Interviewer: How does a nanobody grip a surface where acidic and basic helix side chains sit beside histidines and a hydrophobic patch? That is the problem posed by this DUF2218 domain-containing protein from Pseudomonas.

The target is: MTISTARITTATPSRYITRLCKHWGHKFEVTFDEQKGLIQFPAGTCQLEAQDGVLLAKIEFPSEDLEKMEEVVADHLQRMGSGEALIIEWARA

The starting nanobody is: EVQLVESGGGVVQPGRSLRLSCAASGFLLNDYYIHWVRQAPGKGLEWIGNITTRGRTFYNPSLKSLVTISRDDSTNTLYLQMNSLRAEDTAIYYCARADPDNVFFPISGFDYWGKGTLVTVSS

Predicted structure:
Amino acid sequence: MTISTARITTATPSRYITRLCKHWGHKFEVTFDEQKGLIQFPAGTCQLEAQDGVLLAKIEFPSEDLEKMEEVVADHLQRMGSGEALIIEWARA
Amino acid sequence: EVQLVESGGGVVQPGRSLRLSCAASGFLLNDYYIHWVRQAPGKGLEWIGNITTRGRTFYNPSLKSLVTISRDDSTNTLYLQMNSLRAEDTAIYYCARADPDNVFFPISGFDYWGKGTLVTVSS
Repeated sequence: MTISTARITTATPSRYITRLCKHWGHKFEVTFDEQKGLIQFPAGTCQLEAQDGVLLAKIEFPSEDLEKMEEVVADHLQRMGSGEALIIEWARA
Repeated sequence: EVQLVESGGGVVQPGRSLRLSCAASGFLLNDYYIHWVRQAPGKGLEWIGNITTRGRTFYNPSLKSLVTISRDDSTNTLYLQMNSLRAEDTAIYYCARADPDNVFFPISGFDYWGKGTLVTVSS
């Protein structure tokens, strides 16, 4: 299992958590509130945390899946923003 | 109406290259994950690779050095470049559309498929 994180500047981090977790709650096990979200995928997890002006995203997957899941999570966050352009840069731990 | 149409198949000699096309209509390619899949005679479906909504490509590790997927958004067309073709690359080649939410699920989750284009690698 390998961890990747992104620190995403946005004025509305809680909105992204709520939207993404509601979106994926139809397919996966999800728990969330306005400050934190956890999405349980078959092979790993995505954790979201709202801070002042920042959305923290942390994913944990087998190393062979991590690059694909970085892309999937980034794609979905971009879609949740209703046109806000996010800068999403992943850092491996 | 959603349509995917593959073309560019045919008979090709071993060691040669071939580029397949997949023309999409009824939707924009960059709104979906688009996949290339092949089926050799008497075999199951084999995933080749995909291109994501953001244009990133991922490949089957066993084929990674032999194939390249690209997309031309201005013509709404997907390409599969295949190099150093071998007899075992003989197959029907399909392009298929997937919702981005279909992240770990197998080929059975692809919602629209082309009819395929036959590639025969023969001397």

Designer: Every structure and binding outcome here is computed, not measured. Numbering is sequential along each chain, with no antibody scheme. Each trial modifies the best design so far, called the template.

Interviewer: Suppose Y33→N, T52→H and P100→D enter the binder. What happens?

Designer: Binding is predicted to weaken. In CDR1, Y33 lies against target V72 and hydrogen-bonds to D75; in CDR2, T52 bonds to target E71. CDR3's P100 only grazes the surface. Losing those bonds may matter, but the variant has no reliable pose.

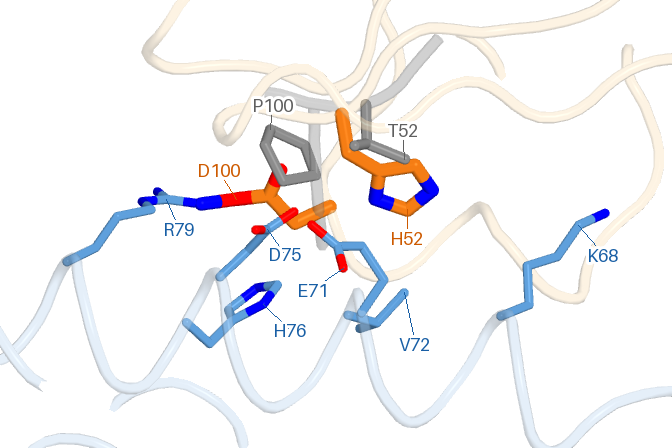
T52→H and P100→D near target E71, H76 and R79, with old side chains gray, new ones orange and target residues blue. The close-ups each come from a single predicted structure, whose polar contacts are dashed; some don't hold up in repeat predictions, and the text doesn't count them.

Interviewer: Do Y33→R and F104→V leave affinity intact?

Designer: No, predicted affinity drops sharply. Two rings disappear, including CDR3's F104, which rests on target F41, F61 and M69. The new contacts are uncertain, and neither swap can be singled out.

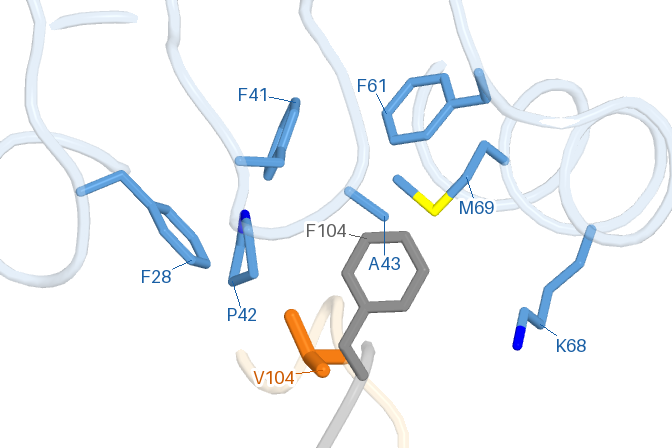
F104→V near target F41, F61 and M69.

Interviewer: Claim: a variant with T52→R, D101→A and F104→T binds about as well as the template. True or false?

Designer: False; it is predicted to bind far worse. In CDR3, D101 hydrogen-bonds to target H23, W24 and H76 and pairs with K27. Alanine's side chain can do neither, a plausible cost, though three swaps and an unsettled pose obscure the cause.

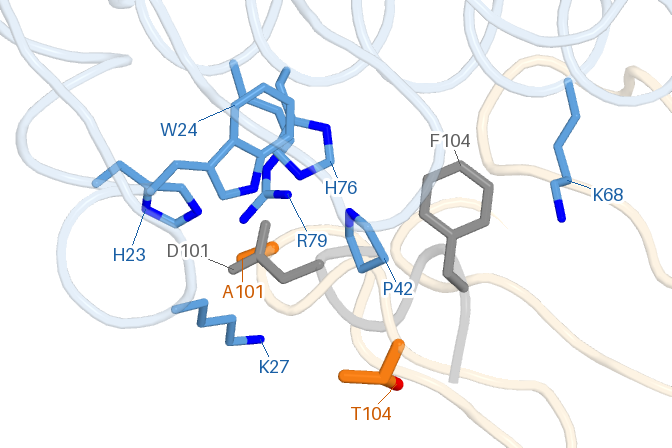
D101→A and F104→T, overlaid on the template's pose, near target H23, W24, P42 and H76.

Interviewer: Would T52→R alone be preferred over the template?

Designer: No, the predictions are about level. Arginine gives up the hydrogen bond to target E71 but still touches it and bonds to K68's backbone, apparently an even trade. That points to the other swaps in the previous trial. T52 stays.

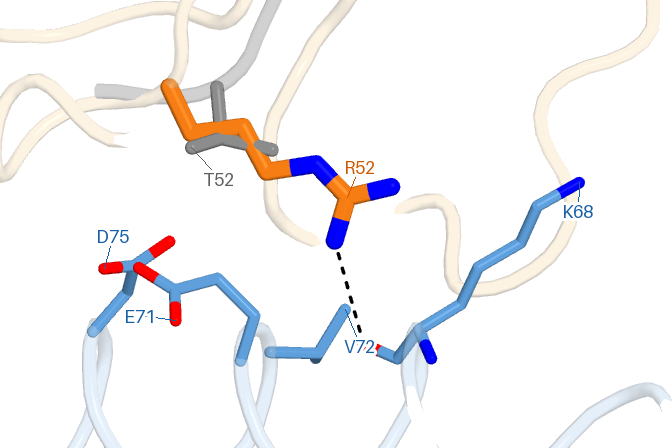
T52→R near target K68 and E71.

Interviewer: Would the F104→W variant bind better or worse than the template?

Designer: Neither; modelled binding is about the same. Tryptophan keeps target F61 and exchanges F41 and M69 for P42, A43 and D65, while binder R54 loses its salt bridge to target D75. The larger ring seems to shift without benefit, so the template stands.

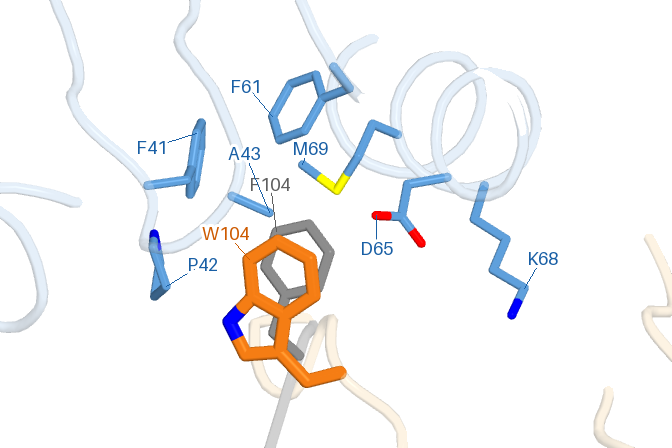
F104→W near target P42, A43, F61 and D65.

Interviewer: Should I expect R54→T, F58→N and F104→M to boost binding?

Designer: No, expect a steep decline. In CDR2, R54 forms salt bridges with target E71 and D75, and F58 covers target E67, K68 and E71. Small neutral replacements probably sacrifice both charge pairing and packing, though the variant cannot be placed reliably.

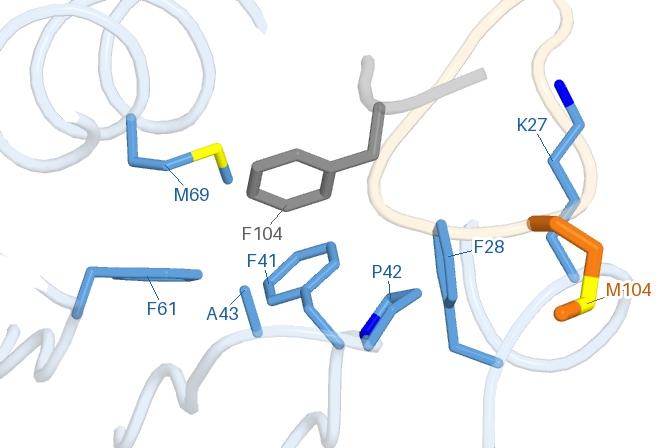
F104→M, overlaid on the template's pose, near target F41, F61 and M69.

Interviewer: Suppose V103→Y and F104→Y go in together. What follows?

Designer: Little predicted change. Y103 adds target M69 to valine's contact with V72, while Y104 leaves the hydrophobic patch for target P42. Gain and loss may cancel, and neither swap is kept.

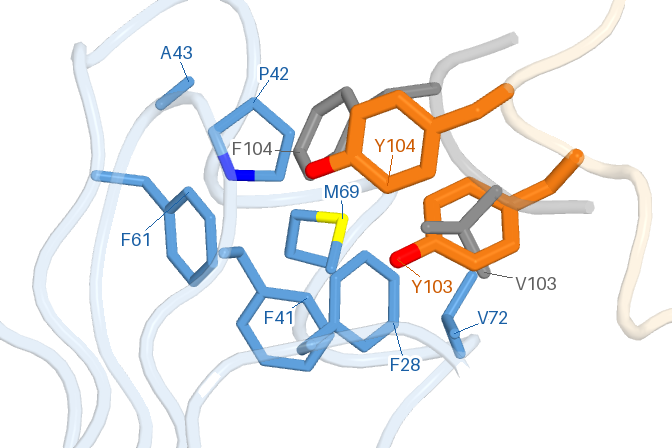
V103→Y and F104→Y near target P42, M69 and V72.

Interviewer: Does affinity survive R54→L, P100→Y and V103→D intact?

Designer: No, computed affinity drops. Leucine cannot make R54's salt bridges, and aspartate puts a charge where V103 meets the target's nonpolar V72. Either could hurt, but there is no dependable pose to check.

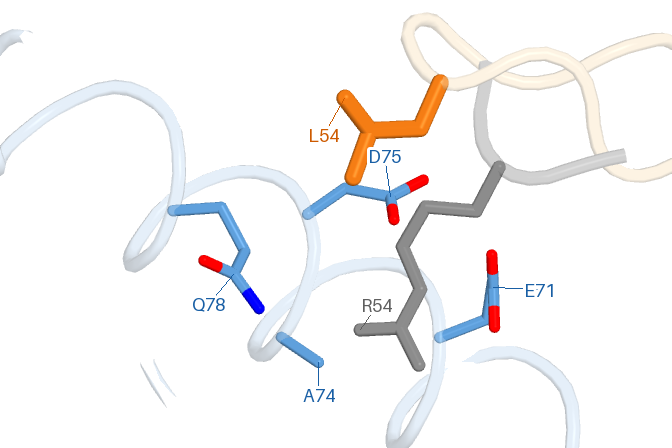
R54→L near target E71 and D75.

Interviewer: Claim: the F105→W variant and the template bind about equally. True or false?

Designer: False; the variant is predicted to bind better and becomes the template. In CDR3, F105 has no consistent contact, whereas the larger tryptophan reaches target K68, plausibly using lysine's hydrocarbon stem. Nearby, binder P100 settles against target R79, and binder V103 moves from target V72 to F28.

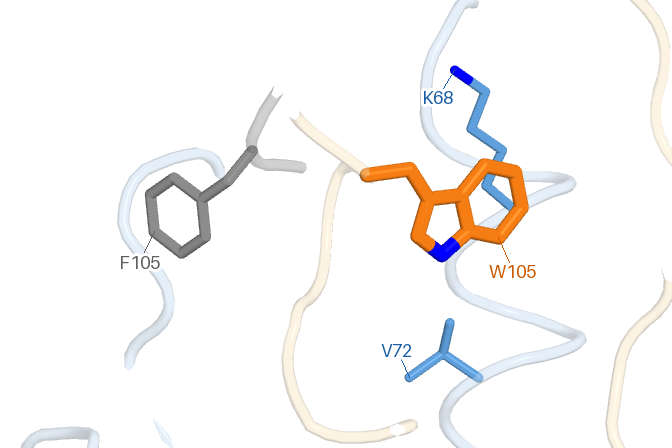
F105→W near target K68 and V72, with the old binder overlaid on the new pose.

Interviewer: Would F58→N with F104→E be preferred over this template?

Designer: No, the predictions strongly favor the template. The swaps take one binder ring off the target's helix around K68 and another off its A43, F61, D65 and M69. Lost packing is a possible cause, although where the replacements sit is unresolved.

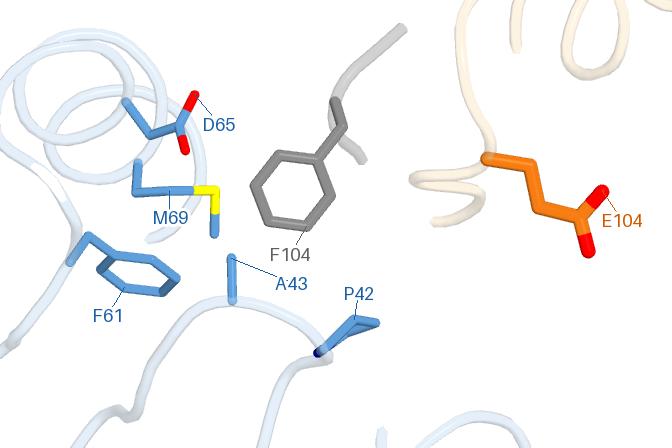
F104→E, overlaid on the template's pose, near target A43, F61, D65 and M69.

Interviewer: Would a variant with T52→H, R56→N and F58→H bind the target more or less tightly than the template?

Designer: Far less tightly, by prediction. All three original CDR2 residues touch target E71, and R56 also forms a salt bridge with target E67, which asparagine cannot replace. No trustworthy pose emerges, so disruption along this helix is only an inference.

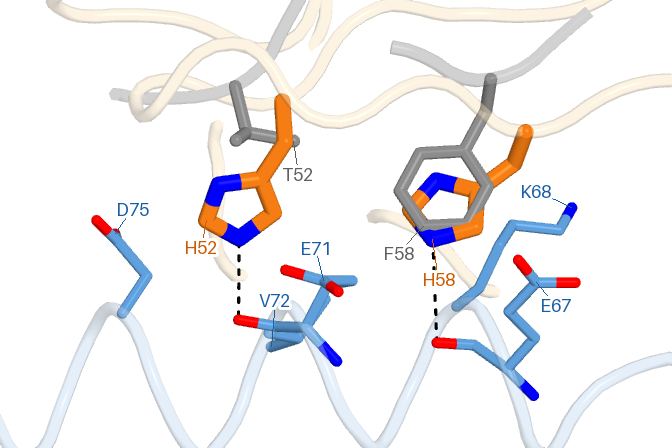
F58→H and T52→H near target E67, K68 and E71.

Interviewer: Should I expect a boost from Y33→V, P100→S and N102→L?

Designer: No, expect a large decline. Valine cannot supply Y33's hydrogen bond to target D75. Binder P100 leans on target R79, while N102 merely brushes target K27. The new arrangement is uncertain; every trial replacing Y33 so far suffers, but none isolates it.

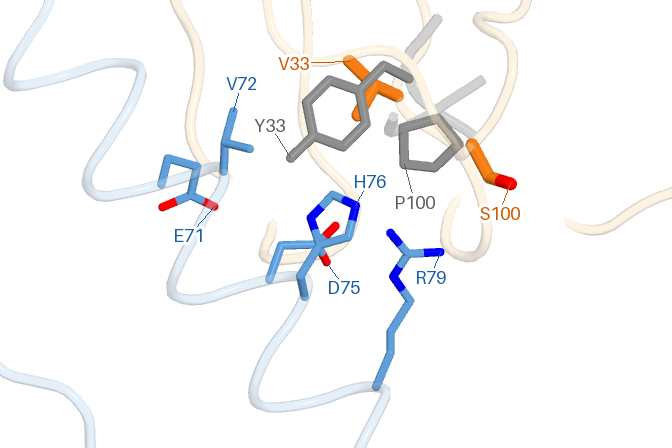
P100→S and Y33→V near target V72, D75 and R79.

Interviewer: Suppose the binder takes T53→R, R56→K and V103→I. What happens?

Designer: Predicted binding improves greatly, and all three enter the template. In CDR2, R53 turns threonine's hydrogen bond with target D75 into a salt bridge, despite lying near the target's positive R79. K56 preserves the bridge to target E67. I103 keeps target F28 and adds F41 and M69. Binder P100 leaves target R79, which gains a backbone hydrogen bond from binder N30 and a salt bridge from D31. Charge pairing and fuller hydrophobic packing may both contribute.

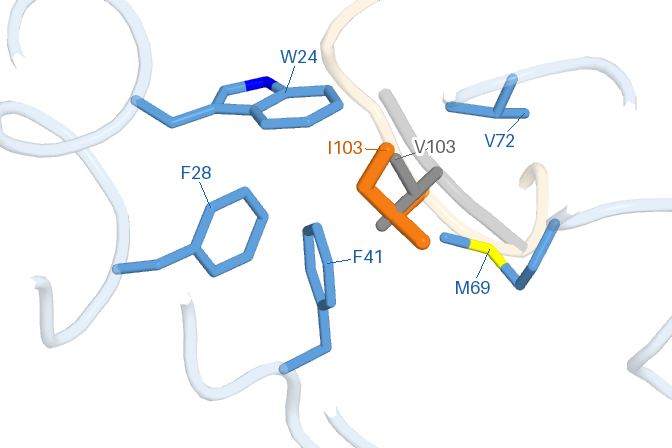
V103→I near target F28, F41 and M69.

Interviewer: Do A98→G and F104→E leave affinity unchanged?

Designer: No, predicted affinity actually rises, and both are kept. CDR3 position 98 has no stable target contact either way, and E104 abandons the ring's packing, only skimming target P42 and K68. Binder I103 gains a backbone hydrogen bond to target K68, while D101 loses one to target K27. These contacts hardly explain the gain; perhaps glycine lets the loop relax. The ring at 104 is dispensable here, which casts suspicion on F58→N in its earlier pairing with F104→E, though that template differs.

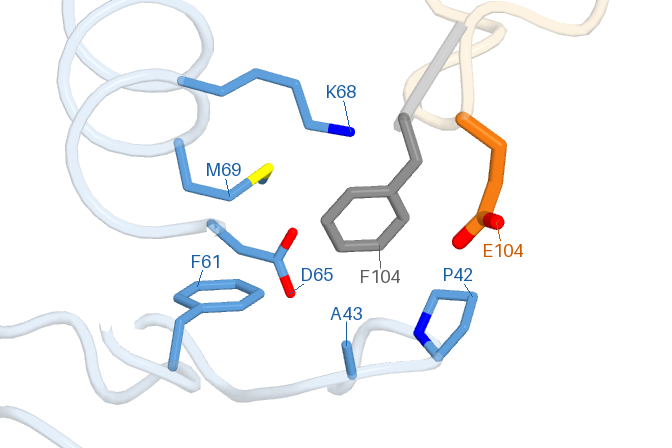
F104→E near target P42, F61 and K68.

Interviewer: Claim: D101→I binds about as well as the template. True or false?

Designer: False; modelled binding is far worse. Aspartate hydrogen-bonds to target H23, W24 and H76. Isoleucine rests against H23 and K27, with only a backbone bond to W24. Neighboring binder residues gain contacts, apparently without compensating.

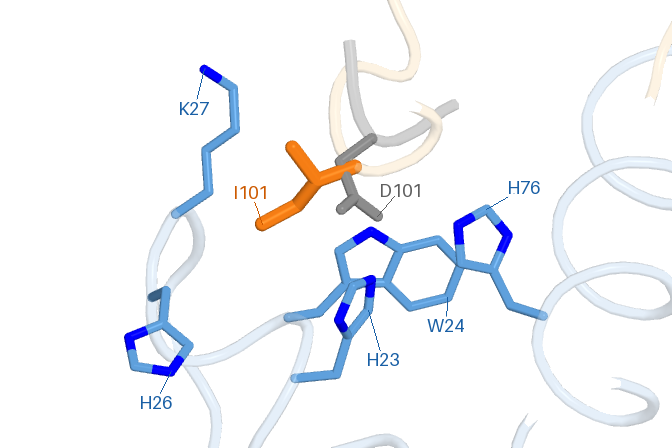
D101→I near target H23, W24, K27 and H76.

Interviewer: Would D101→T be preferred over the template?

Designer: No, the template is predicted to bind far better. Threonine touches target H23 and hydrogen-bonds to K27, but aspartate's network is gone. A new salt bridge from binder D99 to target K27 does not rescue it. A lone hydroxyl seems unable to replace a carboxylate serving several donors.

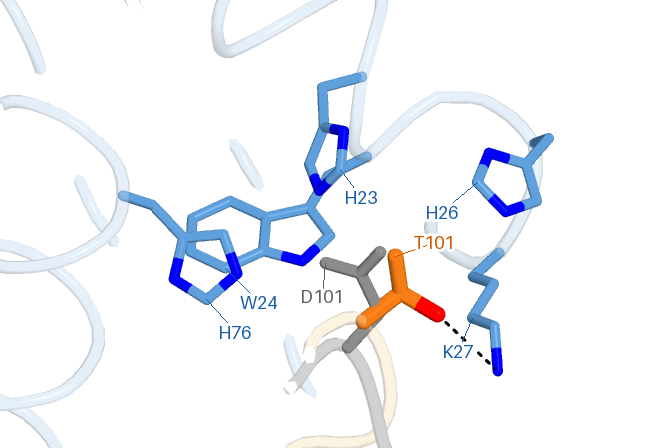
D101→T near target H23, W24, K27 and H76.

Interviewer: Which design comes out best?

Designer: The one carrying T53→R, R56→K, A98→G, V103→I, F104→E and F105→W. It is predicted to bind far better than the start, with a confidently modelled interface.

Its sequence is: EVQLVESGGGVVQPGRSLRLSCAASGFLLNDYYIHWVRQAPGKGLEWIGNITRRGKTFYNPSLKSLVTISRDDSTNTLYLQMNSLRAEDTAIYYCARGDPDNIEWPISGFDYWGKGTLVTVSS

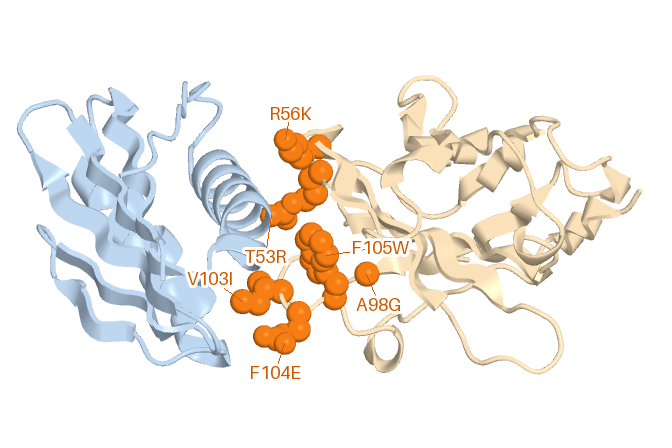
The final complex, with the target pale blue, the binder pale orange and side chains that differ from the start as orange spheres.

Interviewer: What does this target want from a binder?

Designer: The predictions favor aspartate at binder position 101, facing target H23, W24 and H76, and tryptophan at 105, against target K68. Single swaps support both.

Combined swaps suggest the rest: positive side chains at binder 53, 54 and 56 for target D75, E71 and E67, and isoleucine at 103 for target F28, F41 and M69. They also favor keeping binder Y33 for its hydrogen bond and F58 for its packing. Position 52 accepts threonine or arginine, and 104 accepts tryptophan or, alongside G98, glutamate.

The predictions argue against replacing the carboxylate at 101 and, less directly, against stripping CDR2's positive charges or the rings at 33 and 58.